The starting design is a 66-residue minibinder that sets its first helix and two strands against a TlpA family protein disulfide reductase from Actinomycetes. All structures and binding effects described here come from computational prediction, not from experiment.

Target: MRLARLVVTAAAVALLAGCSSSTQADETTGGFVAGDGSITAPEVGERKPAPALEGESLDGDPIALEDFAGKTVVVNVWGSWCAECRVEAPAFAAVDAETGDDVQFLGINIRDSRAAAKAYDENFGITYPSLYDPSGKTVLGFRDSLPSMAVPTTWVIASDGTVAARMLGSVSESTLRGLIDDAKASDG

Starting design: QYDDEFFEELYEEFEDVLENYEDIEFIEHQTEDGVILIPVPANGEYSPEQMRERFRRFEERYRRRR

In silico complex, binder last:
């Protein structure tokens, strides 16, 4: 009885592919390494009131942070001249488009012309308002909560009007969503 | 390169300007990670060059302590 059996070898290689997929975090962590930014998020009981931010929009209309009382507010300091602001702008446009009416985005445009600032918003599809602040002094309002001297900076203000988080430097979509979700989850 | 501790100490380094002058201008200090705002009294008591040099000395001291 002649039985030649040579068919065993092809299946062994396919089992090693499973280990190479452990890097799934790479796609979701576009700004994961905090080389250009860092997060401060006080405990709920340690949060400080947000400053009174008020002035004119890029269009010259009156605008104040208080207009958005009861919402989670994402405040972003930016200028059209700022390279890292341009890096993060698509994330802001995307997350703003997916959040509901319980979340408001508010820019603070500093050291810029109205024309350059409006062109920036148009280029990135940003539709939320910005406070026009060519002097940059509005940023100092956060000195008693979570101060910053960096551009870009993002603050997340909880619905109770307290500052829930500050992100220094550019922010990814996933980090921005996480900060908003955490601020909303802490709402009473 | 720039973390929360750096910015806390930076604010303290310039607290005299930030808290004692009615009018402040900012000069931009470009980094690979973004822009740092350096305060300058608008009354001219300190020049932009003096404030930028003060920032450089602060940055050097911070880096040495790490």

From the helix, Phe7, Leu10, Tyr11 and Leu18 cover a largely hydrophobic target surface that includes Leu140, Pro147, Met149 and Leu168, while binder Asp4 pairs with target Arg166. The first strand places Phe26 on target Gly136 and Leu140, and Glu28 against target Trp81 and Arg111. In the second, Val35 and Leu37 form backbone hydrogen bonds with target Val151 and Met149, respectively.

For p.Tyr11Phe/p.Val35Thr, the prediction is improved binding relative to the start. The pose shifts: Phe11 keeps the tyrosine's contacts and adds target Leu140, while Thr35 keeps its backbone bond and now also rests against target Val151. Binder Phe26 gains a backbone bond to target Ser135, although some polar contacts elsewhere disappear. Neither replacement can be credited alone, and both enter the running best.

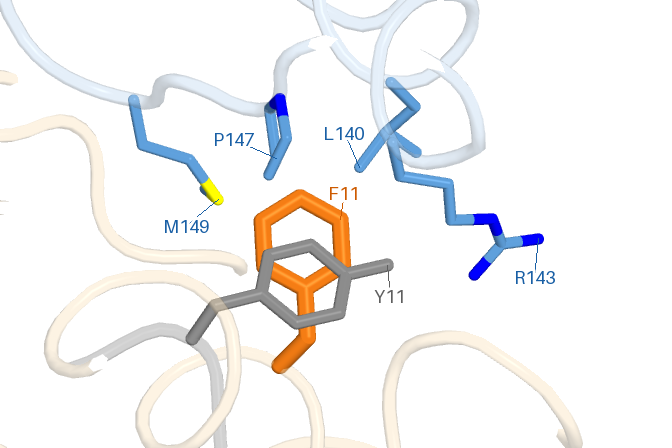
The p.Tyr11Phe replacement, with the old side chain gray, the new one orange, and target Leu140, Arg143, Pro147 and Met149 blue. Throughout, dashed lines are the polar contacts of just the one model drawn; some don't hold up in repeat predictions, and the text doesn't count them.

Once p.Glu28Met is in the sequence, affinity is expected to be lower. Methionine lies against target Trp81 and Arg111 but cannot form glutamate's salt bridge to the arginine, which suggests that charge matters here.

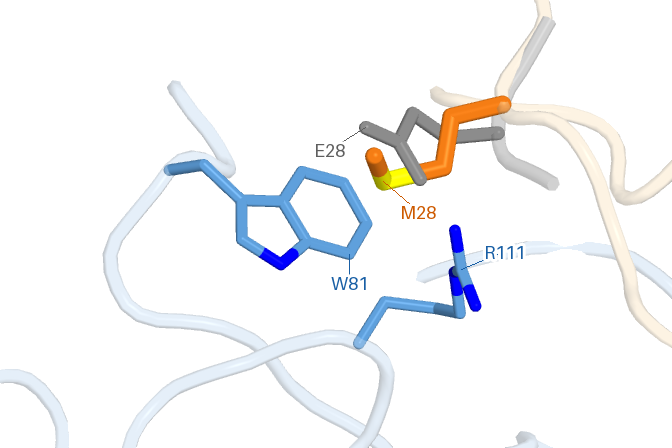
The p.Glu28Met replacement beside target Trp81 and Arg111.

The modelled consequence of p.Gln1Val/p.Ile27Leu is weakened binding. The binder's first residue only grazes the target before and after, and strand position 27 merely brushes target Arg111 with either side chain. These contacts do not explain the loss.

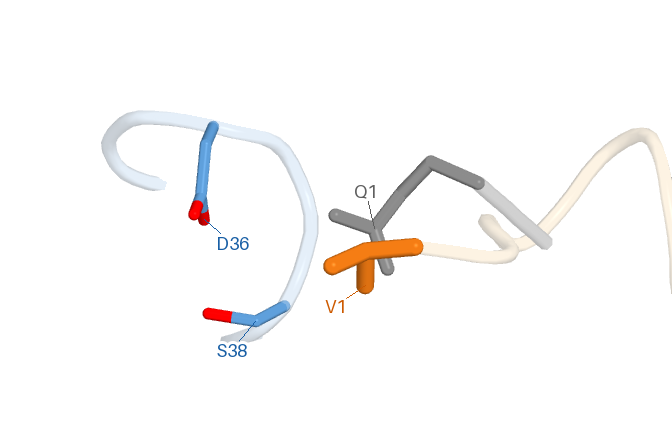
The p.Gln1Val replacement near target Asp36 and Ser38.

For p.Phe26Met/p.Leu37Phe, predicted binding is weaker than in the running best. Both strand residues keep their backbone bonds, but position 26 loses target Lys137, and position 37 trades packing against target Met149 for Trp81 and Arg111. The ring may fit less well than leucine, though this variant cannot separate the two replacements.

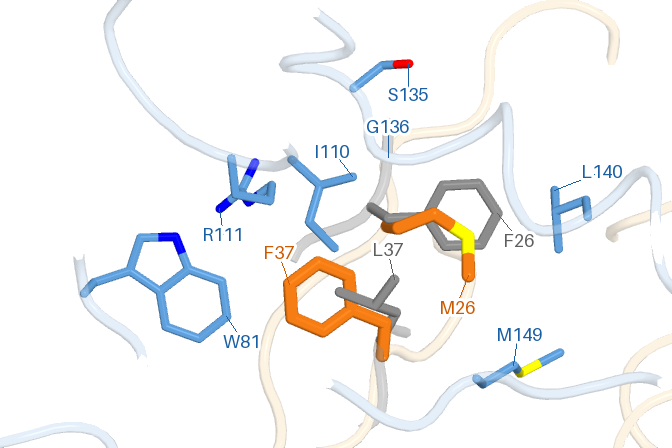
The p.Phe26Met/p.Leu37Phe pair among target Trp81, Ile110, Arg111, Leu140 and Met149.

With p.Leu10Trp in place, computed affinity is higher. This helix position contacts target Met149 before and after, and the broad indole plausibly covers the methionine more fully. Binder Ile27 also settles against target Arg111. Trp10 is carried forward.

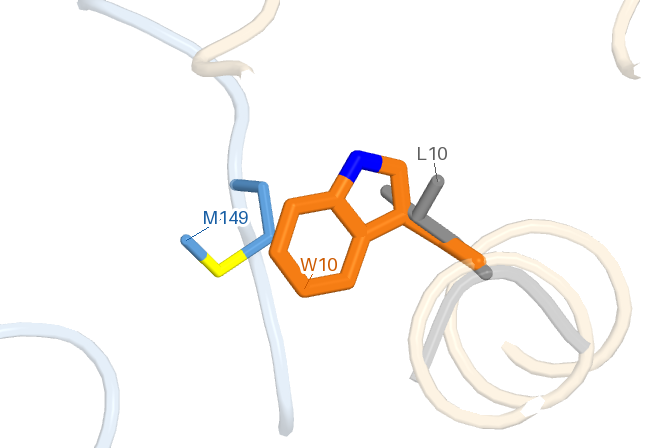
The p.Leu10Trp replacement against target Met149.

The predicted consequence of p.Asp3Ser/p.Asp4Ile is greatly weakened binding, with no reliable placement of the binder. Asp3, in the opening loop, has no steady partner in the running best, whereas Asp4 pairs with target Arg166. Losing that salt bridge is the likelier cause, though removing acidic residues from the start of a helix could also destabilize it.

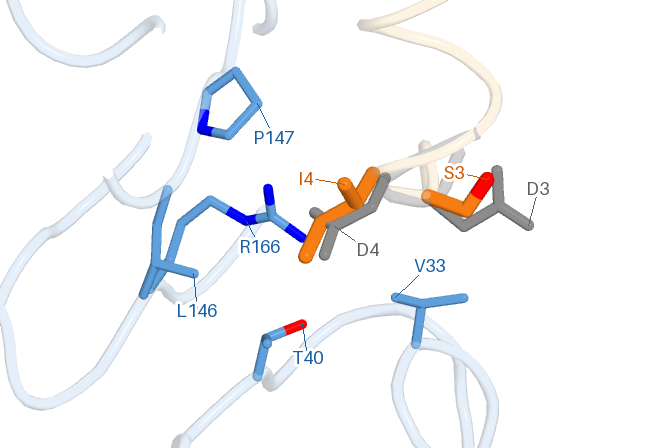
The p.Asp3Ser/p.Asp4Ile variant laid onto the earlier pose, near target Thr40, Pro147 and Arg166.

For p.Phe26Trp/p.Leu37Ala, modelled binding is far weaker than in the running best, and no convincing complex emerges. Tryptophan may crowd the site Phe26 occupies along target Gly136, Lys137 and Leu140, while alanine removes most of the side chain that meets target Ile110, Met149 and Val151. Either could undermine the strands' fit.

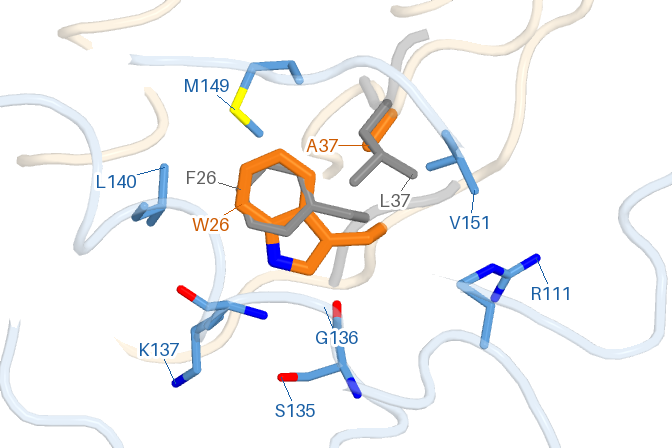
The p.Phe26Trp/p.Leu37Ala variant laid onto the earlier pose, with target Gly136, Lys137, Leu140, Met149 and Val151.

Once p.Ile24Gln is introduced, expected affinity is about the same. This first-strand isoleucine only skims target Ser135 and Lys137, and glutamine finds no steady contact, so little seems to be at stake. The running best keeps Ile24.

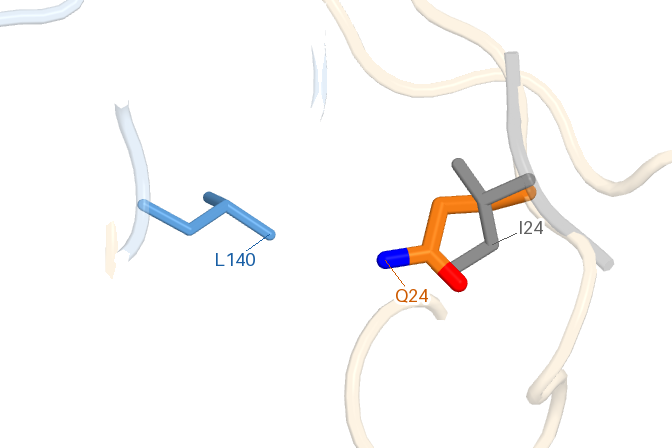
The p.Ile24Gln replacement near target Leu140.

The computed consequence of p.Tyr2Trp/p.Gly34Lys/p.Ile36Pro is much weaker binding, without a dependable pose. Loop residues Tyr2 and Gly34 make little or no target contact in the running best, but Ile36 lies on target Met149 and Ala150. A proline there could distort the strand between two residues that bond to the target's backbone, although losing the flexible glycine may also contribute.

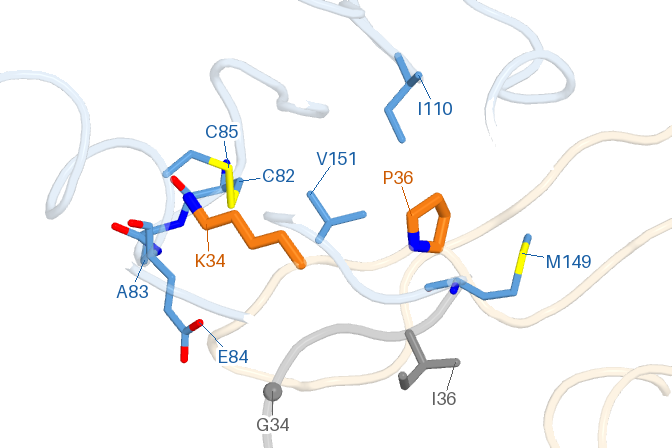
The p.Gly34Lys/p.Ile36Pro replacements laid onto the earlier pose, near target Cys82, Glu84, Cys85, Met149 and Val151.

For p.Leu18Val/p.Leu37Phe, the prediction falls far below the running best. Helix residue Val18 still reaches target Leu140, and Phe37 retains leucine's partners while adding target Trp81 and Arg111, so the contacts offer no clear explanation. Both variants containing Phe37 fare worse, which casts suspicion on the ring without isolating it.

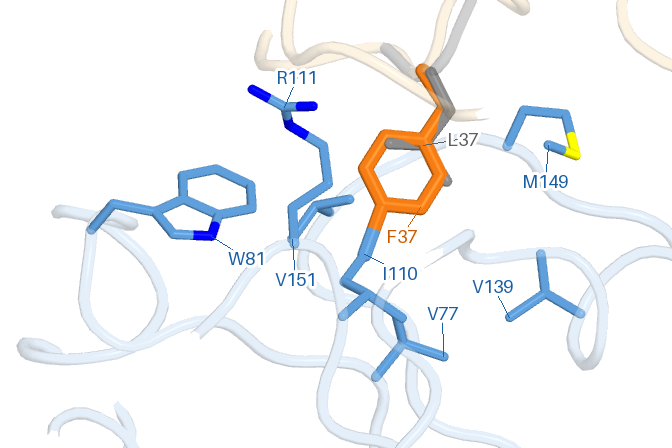
The p.Leu37Phe replacement among target Trp81, Ile110, Arg111, Met149 and Val151.

With p.Phe11Val in the helix, predicted affinity is lower. Phenylalanine spans target Leu140, Arg143 and Met149, whereas valine reaches only the arginine. It is probably too short to cover the hydrophobic patch.

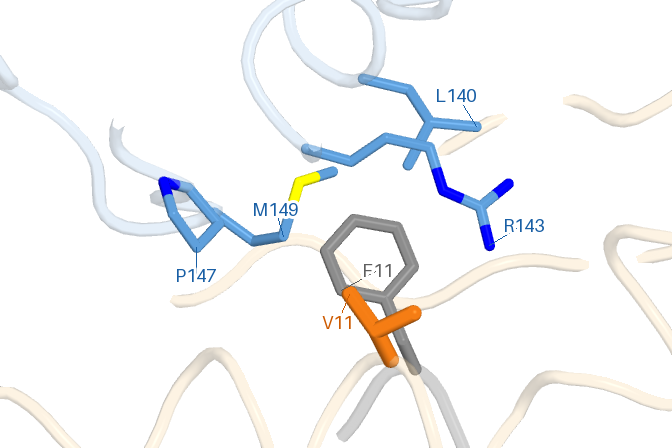
The p.Phe11Val replacement facing target Leu140, Arg143, Pro147 and Met149.

The expected consequence of p.Phe11Ile/p.Phe26Asp is sharply weakened binding. Ile11 keeps the same partners, but Asp26 turns to a salt bridge with target Arg111, giving up its backbone bonds and the packing against target Gly136, Lys137, Leu140 and Met149. The pose shifts, and binder Glu28 loses its own bridge to that arginine. This points to a carboxylate being poorly suited to position 26.

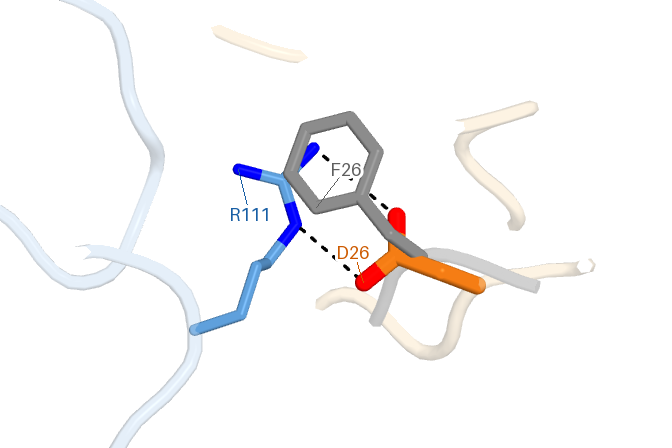
The p.Phe26Asp replacement beside target Arg111, with the old binder laid onto the new pose.

For p.Phe11Tyr/p.Phe26Met/p.Thr35Val, predicted binding improves on the running best. Positions 11 and 35 return to their starting residues. Tyr11 keeps the ring's contacts and now hydrogen-bonds to the backbone of target Leu140, while Val35 makes the same contacts as threonine. Met26 gives up target Met149 but preserves the backbone bonds and the remaining packing, and binder Trp10 gains target Leu140. The three replacements may together improve the fit around that leucine, and all are carried forward.

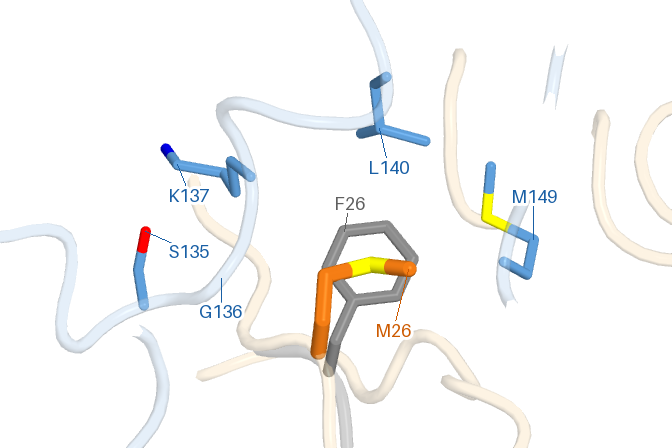
The p.Phe26Met replacement with target Ser135, Gly136, Lys137, Leu140 and Met149.

Once p.Ile27Glu/p.Arg66Tyr is in the sequence, modelled affinity is essentially unchanged. Glu27 leans on target Arg111 as isoleucine does, without forming a salt bridge, and the binder's terminal residue has no steady contact either way. New contacts from binder Glu22 and Glu25 bring no evident benefit, and the running best stands.

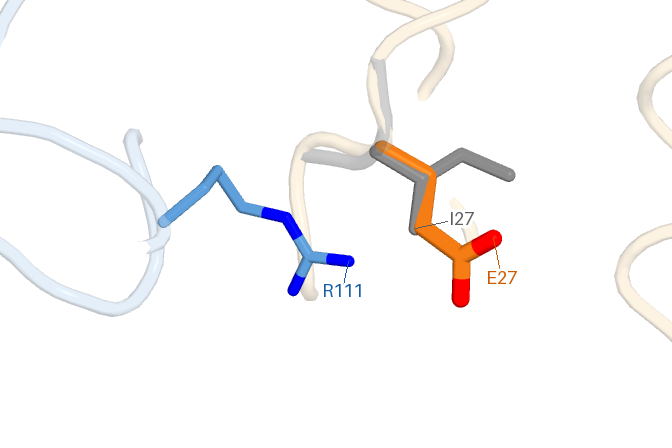
The p.Ile27Glu replacement beside target Arg111.

The predicted consequence of p.Asp23Glu is roughly preserved binding. This loop aspartate has no steady partner, and the longer glutamate only just reaches target Lys137, apparently too lightly to matter. The replacement is not kept.

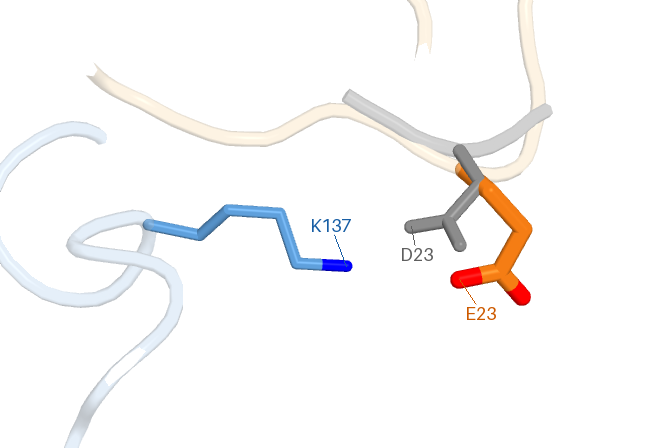
The p.Asp23Glu replacement near target Lys137.

The best design overall is the one produced by p.Phe11Tyr/p.Phe26Met/p.Thr35Val, which differs from the start only by p.Leu10Trp/p.Phe26Met. Its interface is modelled with confidence, and it is predicted to bind far better than the starting design.

Final design: QYDDEFFEEWYEEFEDVLENYEDIEMIEHQTEDGVILIPVPANGEYSPEQMRERFRRFEERYRRRR

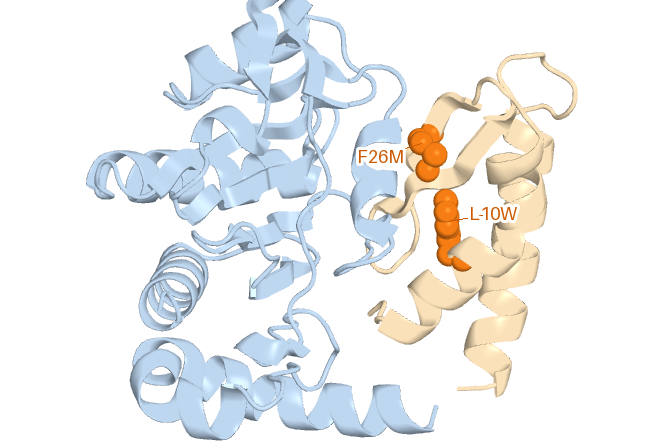
The whole final complex, with the target pale blue, the binder pale orange, and side chains that differ from the start as orange spheres.

Against this target, the predictions favor a binder that covers the target's Leu140 and Met149 with large helix side chains: tryptophan at 10 and an aromatic ring at 11, tyrosine in the best combination. Binder Phe7 and Leu18 complete that face. They also favor strands that hydrogen-bond to the target through the backbone at positions 26, 35 and 37, with methionine or phenylalanine at 26, a small branched residue at 35 and leucine at 37. Binder Asp4 and Glu28 are worth keeping opposite target Arg166 and Arg111, whereas the replacements tried at 23, 24, 27 and the chain ends offer no predicted gain.

Valine at 11 and methionine at 28 are each disfavored on their own. Isoleucine at 4, valine at 18, aspartate or tryptophan at 26, proline at 36, and alanine or phenylalanine at 37 also look best avoided, though that evidence comes only from variants with several replacements.